# Side-chain replacements in an antibody Fv against a bacterial cupin

The starting design is an antibody Fv that sits on its target, a bacterial cupin, through its three heavy-chain CDR loops.

Starting design: VH: EVQLQQSGPGLVKPSQTLSLTCAISGDSVNALYVQWNWIRQSPSRGLEWLGRTVIYEYVVNDYAVSVKSRITINPDTSKNQFSLQLNSVTPEDTAVYYCARARLSKRDGDYSQYLDVWGQGTMVTVSS VL: QAVVTQPASVSGSPGQSITISCTGTSSDDGLLDYVSWYQQHPGKAPKLIIYEADERASGISYRFSGSKSGNTASLTISGLQAEDEANYYCSSYDNTWSFGGGTKVTVL

Target: MSTVMKKSFDNPDEVRAPDKANVSVCDLGGIAAAKLVLQPGWSWETCVKPMVGGESCQAKHVGTVISGQMAAKHNDGTEQVFGPGDVYVIEPGHNGWVVGNEEVIAFEFNSTAAQTYAKTD

The predicted pose of the binder on its target:
């Protein structure tokens, strides 16, 4: 295993393009780096929830916004808007959406440790 | 062409765990706009949905109320398959077990679902 | 989630048309949602024939048609043939799957 590893979002390991989104993923061995490109009108509730189910997103997001603005609201009522240069942590149990009419570009760096959410509630 | 190939034992003793595997070819277990389901069929209950798994950023499992205390469904991206485990089986669990893909399609601002690909079925008998 | 009801059997002669009904009967009676129809020959897995109440699945004969009015969906098989003898299941989806009890079609 290389102790200095490089990958590029110009040649990602995976590209996922659900409604109004393009997500390029590079697997760095324990860390997934993602480039998110989100269109105006994107939200987890309207663009992801129909595909995956559940009442809210259960992923943890650690990242930064490069351009555009997005917001997240946690189930506990906490809400924040993130713009260029902001660094964020969004804990499981949230909704997120693009604010305004600008495309959002963000980078996230998340653990690739397996997570399972069983919707038993 | 998408195909689902099931494997697993056809005879299980009462109180033990039923385990089945569904291998996917022609699609990926983490594909967008699909969900992976287990369904069983018996003369007394007809077709009965047991649960499903879907992967996007994380695994989401949903289980039928009738079995949710005993069931686990696990996807495996490295083997491109998903499994069923049903604990503490009784003769009431004797059935033909099917895996099936649900396709999601956007229609009029909402999403429809339909089970468009089915595995071949596995007859599981729970008997001493 | 709707309880889905079908007749136990329907029969017809070769060349005739038959119709199988599928009705939602649970406490949320307005919602027989995203109806699909499945054909199952003995010893085989179910096969999708109609989705979204009236769309034919790929490769399915035009002899099969579906419709929905209110809380009742219908599957019609025209030009009945011996190979149509099978069990037919309707389903409803509202976050979980509900299946009808199945209708055995006999070709006389």
């Amino acid at each position: 295993m290389s102790t200095v590893m490089k990958k590029s979002f110009d040649n990602p390991d995976e590209v996922r393009a659900p409604d109004k989104a393009n997500v390029s993923v590079c697997d760095l061995g324990g860390i997934a780096a993602a480039k998110l490109v989100l269109q105006p009108g994107w939200s987890w509730e309207t663009c992801v929830k129909p595909m995956v189910g559940g009442e809210s997103c259960q992923a943890k997001h650690v990242g930064t916004v490069i351009s555009g603005q997005m917001a997240a609201k946690h189930n506990d009522g906490t809400e924040q808007v993130f713009g260029p240069g902001d660094v964020y942590v969004i804990e499981p149990g949230h909704n997120g959406w693009v604010v305004g009419n600008e495309e959002v570009i963000a980078f996230e760096f998340n653990s690739t440790a397996a997570q399972t959410y069983a919707k038993t509630d | 062409e998408v195909q689902l190939q099931q494997s697993g034992p056809g005879l299980v003793k009462p109180s033990q765990t039923l385990s089945l595997t569904c291998a996917i070819s022609g699609d990926s277990v983490n594909a967008l706009y699909v969900q992976w389901n287990w369904i069983r069929q018996s003369p007394s209950r007809g077709l009965e949905w047991l649960g499903r798994t879907v992967i996007y950023e994380y695994v989401v499992n949903d289980y039928a109320v009738s079995v949710k205390s005993r069931i686990t469904i696990n996807p495996d991206t490295s083997k491109n398959q998903f499994s069923l485990q049903l604990n503490s089986v009784t003769p009431e669990d004797t059935a033909v077990y099917y895996c099936a893909r649900a396709r999601l399609s956007k229609r009029d601002g909402d999403y429809s679902q339909y089970l468009d690909v089915w595995g071949q079925g596995t007859m599981v008998t729970v008997s001493s | 989630q709707a309880v889905v009801t079908q007749p136990a059997s329907v029969s017809g002669s070769p060349g005739q048309s038959i119709t199988i009904s599928c009705t939602g009967t649970s406490s949320d009676d307005g919602l027989l949602d995203y109806v699909s129809w499945y054909q199952q020959h003995p010893g085989k897995a179910p096969k999708l024939i109609i989705y979204e109440a009236d769309e034919r699945a790929s490769g399915i004969s035009y002899r099969f048609s579906g419709s929905k009015s209110g809380n009742t969906a219908s599957l019609t098989i025209s030009g009945l043939q011996a190979e149509d003898e099978a069990n037919y299941y309707c389903s409803s989806y509202d976050n979980t799957w509900s299946f009808g009890g199945g209708t055995k079609v006999t070709v006389l």

All structures and binding outcomes here are computed, not measured. Numbering is sequential along each chain; binder residues are marked heavy or light, and unmarked residues belong to the target.

Heavy L32, Y33, Y56 and L104 gather around the target's helical M51, whose backbone is hydrogen-bonded to heavy Q35. CDR-H2 extends to Q58, A59 and Y117, while heavy K106 forms a salt bridge with D19.

## 1. Heavy Y111W

Heavy Y111W is predicted to make the Fv bind about as well as before. Either ring at this CDR-H3 position lies against P50, so the larger indole finds no new partner, although the pose shifts. The starting design remains the incumbent, the best design so far.

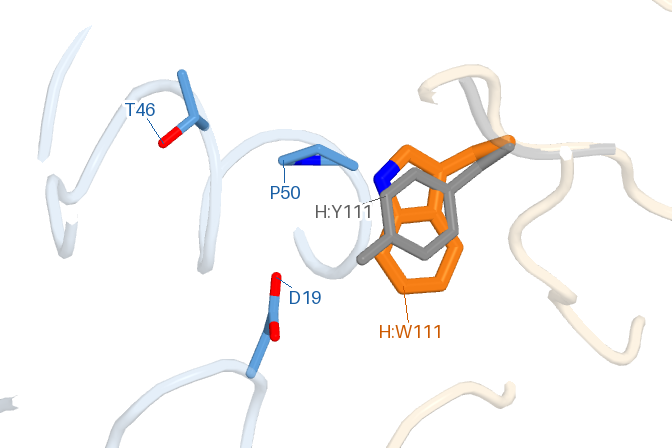
Heavy Y111W, with the old side chain gray, the new one orange, and target D19, T46 and P50 blue. Throughout, dashed lines are the polar contacts of just the one model drawn; some don't hold up in repeat predictions, and the text doesn't count them.

## 2. Heavy Y56F

Relative to the incumbent, heavy Y56F leaves the modelled interaction about as strong and is not kept. In a shifted pose, this CDR-H2 ring still touches P18, V48, M51 and V52, and trades R16 for Y117. The hydroxyl appears dispensable in this background.

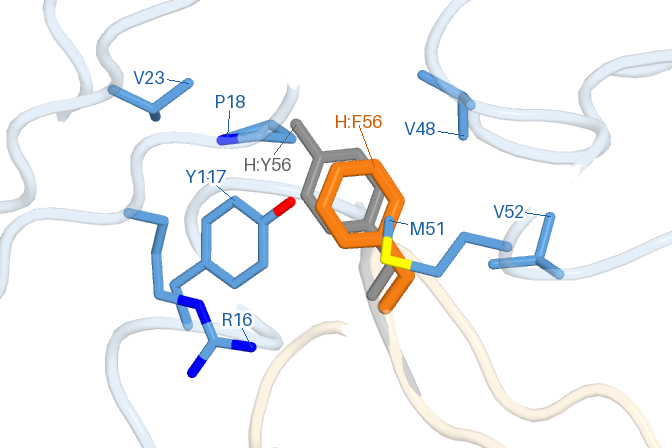
Heavy Y56F with target R16, P18, V48, M51, V52 and Y117.

## 3. Heavy V60Q

With heavy V60Q included, the candidate is expected to outbind the incumbent and takes its place. The pose shifts, and this CDR-H2 residue's contact moves from V52 to G53. A longer, polar side chain may suit the exposed backbone of a glycine loop.

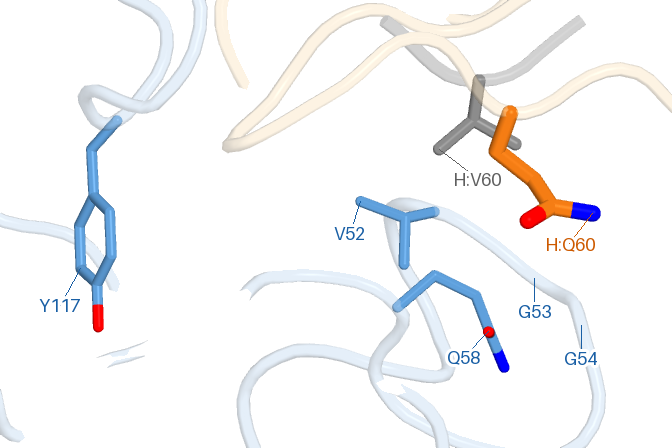
Heavy V60Q with target V52, G53 and G54.

## 4. Heavy L104V

Upon heavy L104V, the complex is predicted to form more readily, and the replacement is carried forward. Both side chains touch M51 from CDR-H3. Elsewhere, heavy Y56 gains a backbone hydrogen bond to R16, heavy D62 bonds to the G54 backbone, and heavy Y111 reaches D19. The smaller valine may let its neighbours settle closer.

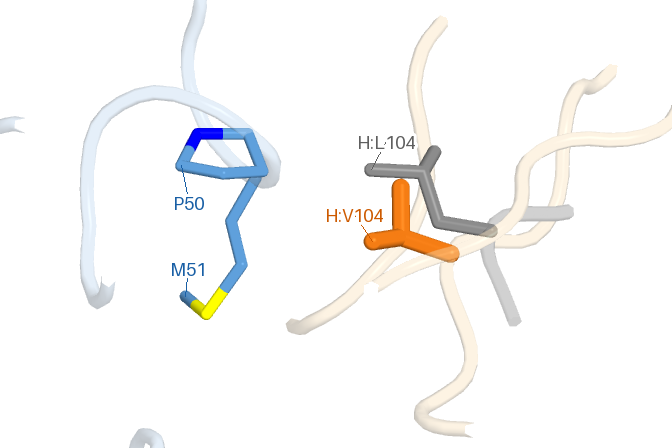
Heavy L104V with target P50 and M51.

## 5. Heavy Y56F

In the new background, heavy Y56F renders the Fv a less potent binder in the model and is dropped. The ring keeps V48, M51 and V52 and adds P18, but contact with R16 and a backbone hydrogen bond with A118 are lost. The same replacement was neutral earlier, so its cost seems to depend on the surrounding interface.

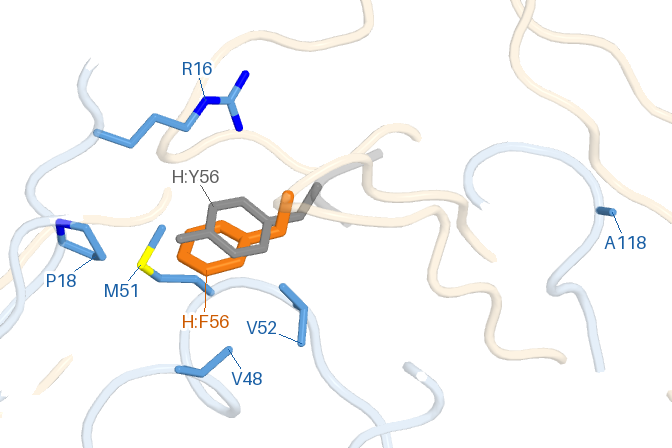
Heavy Y56F with target R16, P18, M51, V52 and A118.

## 6. Heavy E57Q

Heavy E57Q makes predicted binding worse and is set aside. The CDR-H2 glutamate rested against A59; in a shifted pose, glutamine instead meets P18 and hydrogen-bonds to W42. Heavy Y56 loses side-chain contact with R16 and heavy Y58 leaves C57, losses that may outweigh the new bonds.

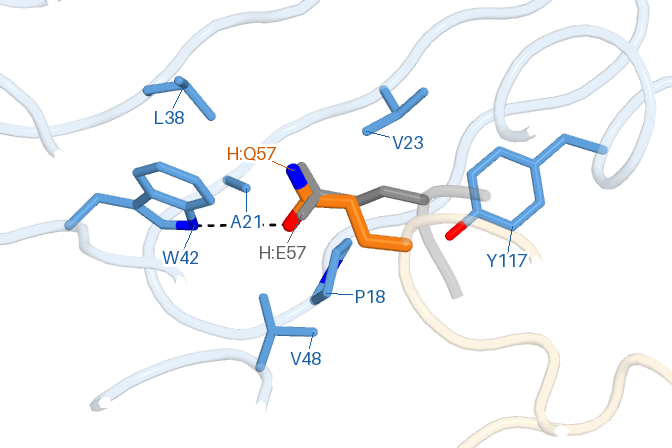
Heavy E57Q with target P18 and W42, the old binder laid onto the new pose.

## 7. Heavy N30Y

Compared with the incumbent, heavy N30Y makes the computed interaction far weaker. This CDR-H1 position gives up K119 for a backbone hydrogen bond to R16, while heavy Y33 loses its bond to A17 and heavy E57 leaves A59. The bulky ring may unseat neighbouring contacts, and asparagine stays.

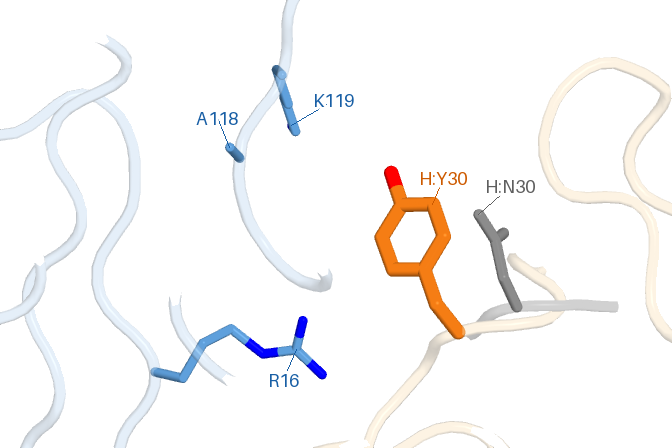
Heavy N30Y with target R16, A118 and K119.

## 8. Heavy Q35Y

Carrying heavy Q35Y, the candidate is expected to fall far short of the incumbent. The CDR-H1 glutamine hydrogen-bonds to the M51 backbone, where a rigid ring may not fit. The model cannot place this candidate reliably, so that explanation is tentative. Glutamine is retained.

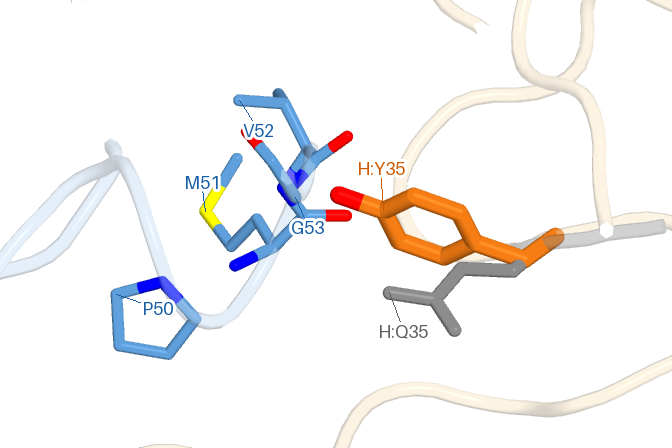
Heavy Q35Y laid onto the earlier design's pose, with target P50, M51, V52 and G53.

## 9. Heavy Y33L

After heavy Y33L, the modelled complex forms far less readily, and the incumbent stands. Leucine still touches M51 from CDR-H1 but cannot make tyrosine's hydrogen bond to the A17 backbone. Heavy K106 also loses its packing against D19. Hydrophobicity alone appears insufficient here.

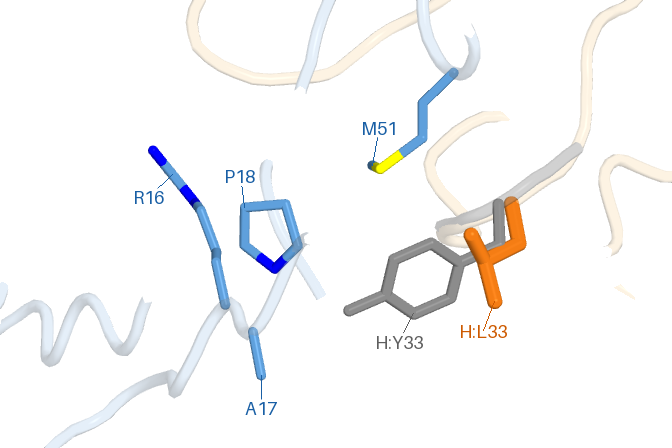
Heavy Y33L with target A17, P18 and M51.

## 10. Heavy Y56D

Heavy Y56D is predicted to render the Fv a far less potent binder and is discarded. The pose shifts; aspartate retains M51 and V52 and gains a backbone bond to Y117, but loses R16, V48 and A118. A short, charged side chain is probably poor cover for this largely nonpolar patch.

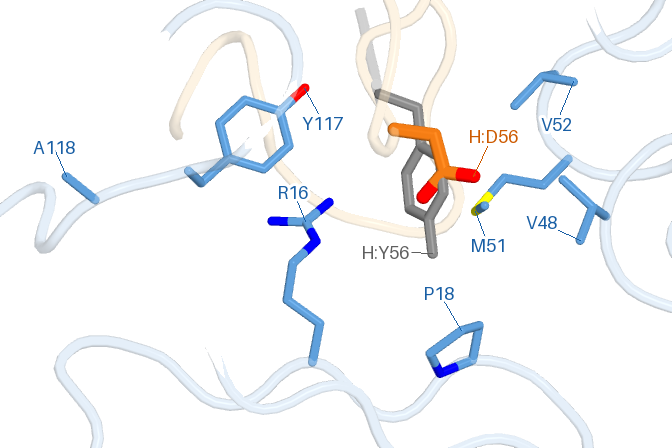
Heavy Y56D with target R16, V48, M51, V52 and Y117.

## 11. Heavy N30M

Heavy N30M makes the Fv bind far worse in the model and is not kept. Like tyrosine, methionine exchanges K119 for a backbone bond to R16, and the contacts of heavy Y33 with A17 and heavy E57 with A59 again disappear, here with a shift in pose. The parallel suggests that this position prefers a small, polar residue.

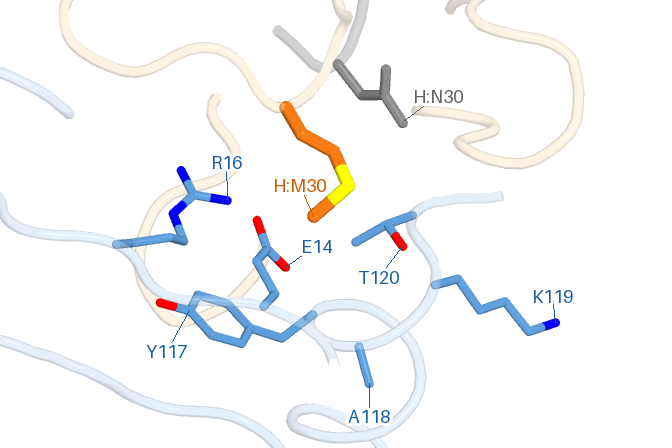
Heavy N30M with target R16, A118 and K119.

## 12. Heavy Y111W, heavy Q113H and light T96V

Together, heavy Y111W, heavy Q113H and light T96V make the predicted interaction stronger, and all three enter the incumbent. Tryptophan lies against D19, C47 and P50 and hydrogen-bonds to the T46 backbone, giving up tyrosine's M51 contact and its bonds to the D19 and C47 backbones. Histidine, also in CDR-H3, preserves the bond to the P50 backbone and adds packing against that proline. Light position 96, in CDR-L3, has no lasting target contact before or after.

Heavy Y33 meanwhile gains P18 and moves its hydrogen bond from A17 to D19. Closer enclosure of P50 may explain the improvement, but no single replacement can be credited; heavy Y111W alone was neutral in the starting design.

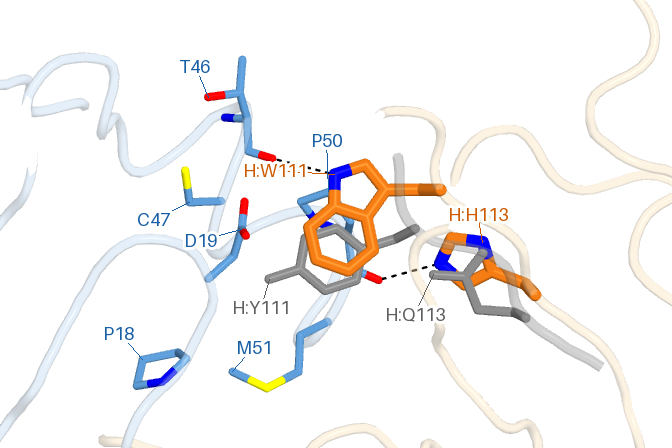
Heavy Y111W and heavy Q113H with target D19, T46, C47 and P50.

## 13. Heavy R52S, Y56K and E57M

With heavy R52S, Y56K and E57M included, the candidate is expected to underperform the incumbent by a wide margin and is dropped. In the incumbent's CDR-H2, the arginine grazes V52 through G54, the tyrosine covers R16, V48, M51 and V52, and the glutamate meets A59 and T116. No dependable pose emerges for the candidate. Swapping the ring for a charge is a plausible cause, but the effects cannot be separated.

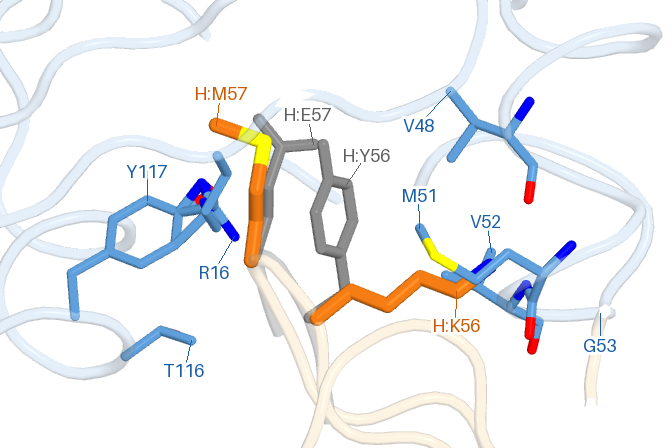
Heavy E57M and Y56K laid onto the earlier design's pose, with target R16, V48, M51, V52 and T116.

## 14. Heavy Y33F

Upon heavy Y33F, the complex is predicted to form about as readily, leaving the incumbent in place. Phenylalanine keeps P18 and M51 while losing the hydrogen bond to the D19 backbone. The ring therefore seems to matter more than its hydroxyl.

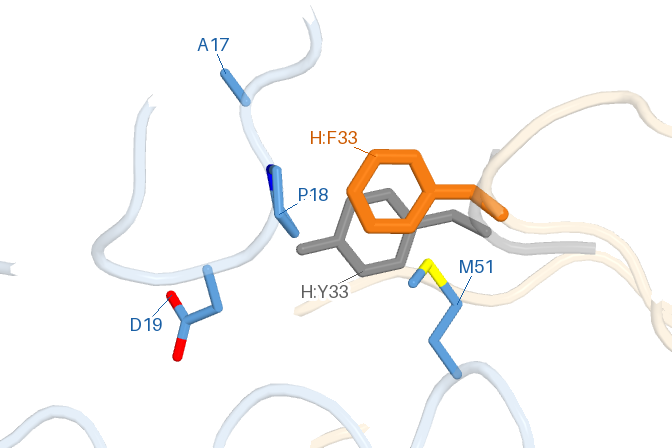
Heavy Y33F with target P18, D19 and M51.

## 15. Heavy Y33M

Heavy Y33M is expected to render the Fv less potent at binding and is set aside. Methionine holds M51 but loses both P18 and the D19 bond. Taken with leucine and phenylalanine, this points to a preference for an aromatic ring, perhaps because it can span P18 and M51.

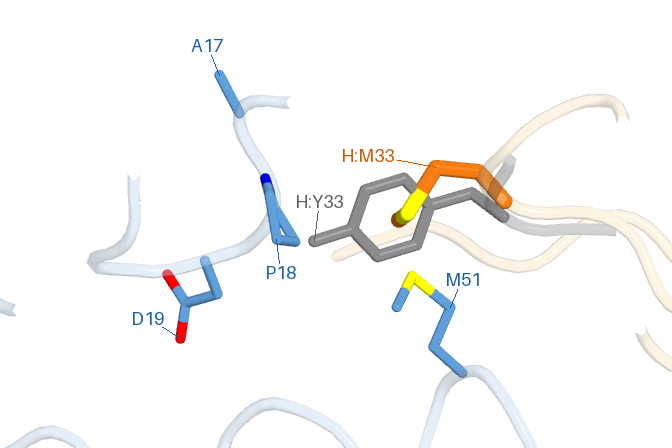
Heavy Y33M with target P18, D19 and M51.

## 16. Heavy Y33F, heavy Y56F and light L32M

Heavy Y33F, heavy Y56F and light L32M together make little difference to predicted binding and are not adopted. Heavy F33 retains P18 and M51 without the D19 bond. Heavy F56 retains V48, M51 and V52, exchanging R16 for P18 and Y117. Light position 32, in CDR-L1, makes no consistent contact either way. Preserved aromatic packing probably explains the tolerance.

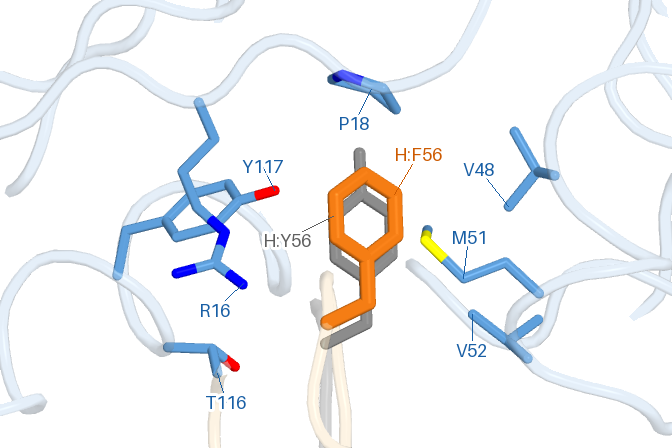
Heavy Y56F with target R16, P18, V48, M51, V52 and Y117.

## 17. Heavy R52Q, heavy W111R and light Y93F

Relative to the incumbent, heavy R52Q, heavy W111R and light Y93F make the computed interaction far weaker and are discarded. Heavy R52 and light Y93 only brush the target, whereas heavy W111 engages D19, T46, C47 and P50. Loss of the indole is thus a reasonable suspect, although the candidate's pose is uncertain and no replacement is isolated.

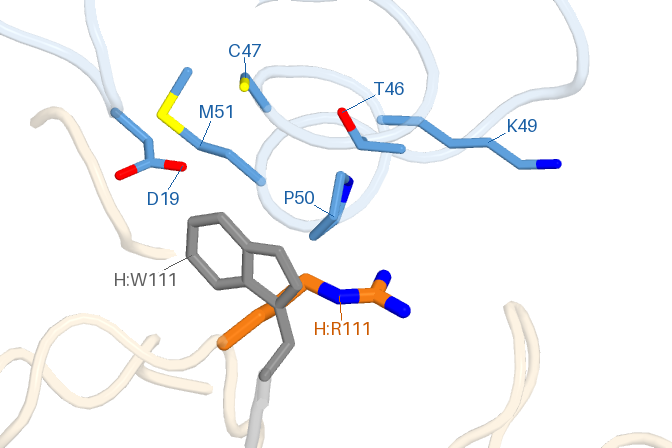
Heavy W111R laid onto the earlier design's pose, with target D19, T46, C47 and P50.

## The final design and what the target favors

The best design is candidate 12, which carries heavy V60Q, L104V, Y111W and Q113H with light T96V. It is predicted to bind far better than the starting design, and its interface is modelled with confidence.

Final design: VH: EVQLQQSGPGLVKPSQTLSLTCAISGDSVNALYVQWNWIRQSPSRGLEWLGRTVIYEYVQNDYAVSVKSRITINPDTSKNQFSLQLNSVTPEDTAVYYCARARVSKRDGDWSHYLDVWGQGTMVTVSS VL: QAVVTQPASVSGSPGQSITISCTGTSSDDGLLDYVSWYQQHPGKAPKLIIYEADERASGISYRFSGSKSGNTASLTISGLQAEDEANYYCSSYDNVWSFGGGTKVTVL

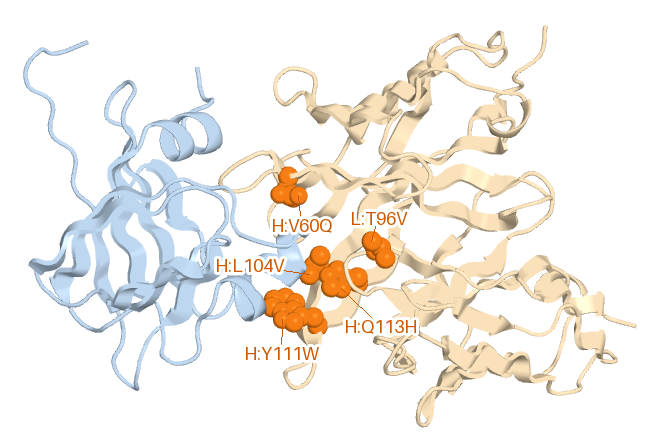
The final complex, with the target pale blue, the binder pale orange, and side chains that differ from the start as orange spheres.

The predictions favor a binder that surrounds the target's P50, M51 and V52 and reaches P18 and D19. Heavy positions 33 and 56 do best with aromatic rings, tyrosine being the more dependable choice at heavy 56. Compact valine is preferred to leucine at heavy 104, and glutamine to valine at heavy 60, beside G53. Heavy W111 and H113 flank P50 and are favored as a set with light V96.

The predictions also favor keeping heavy N30, Q35 and E57. Heavy Y58 against C57 through A59 and the heavy K106 salt bridge to D19 belong to both the starting and final interfaces, though neither is varied. The changes to avoid are added bulk at heavy 30 or 35, non-aromatic residues at heavy 33, glutamine at heavy 57, and a charge in place of the ring at heavy 56 or, less certainly, heavy 111.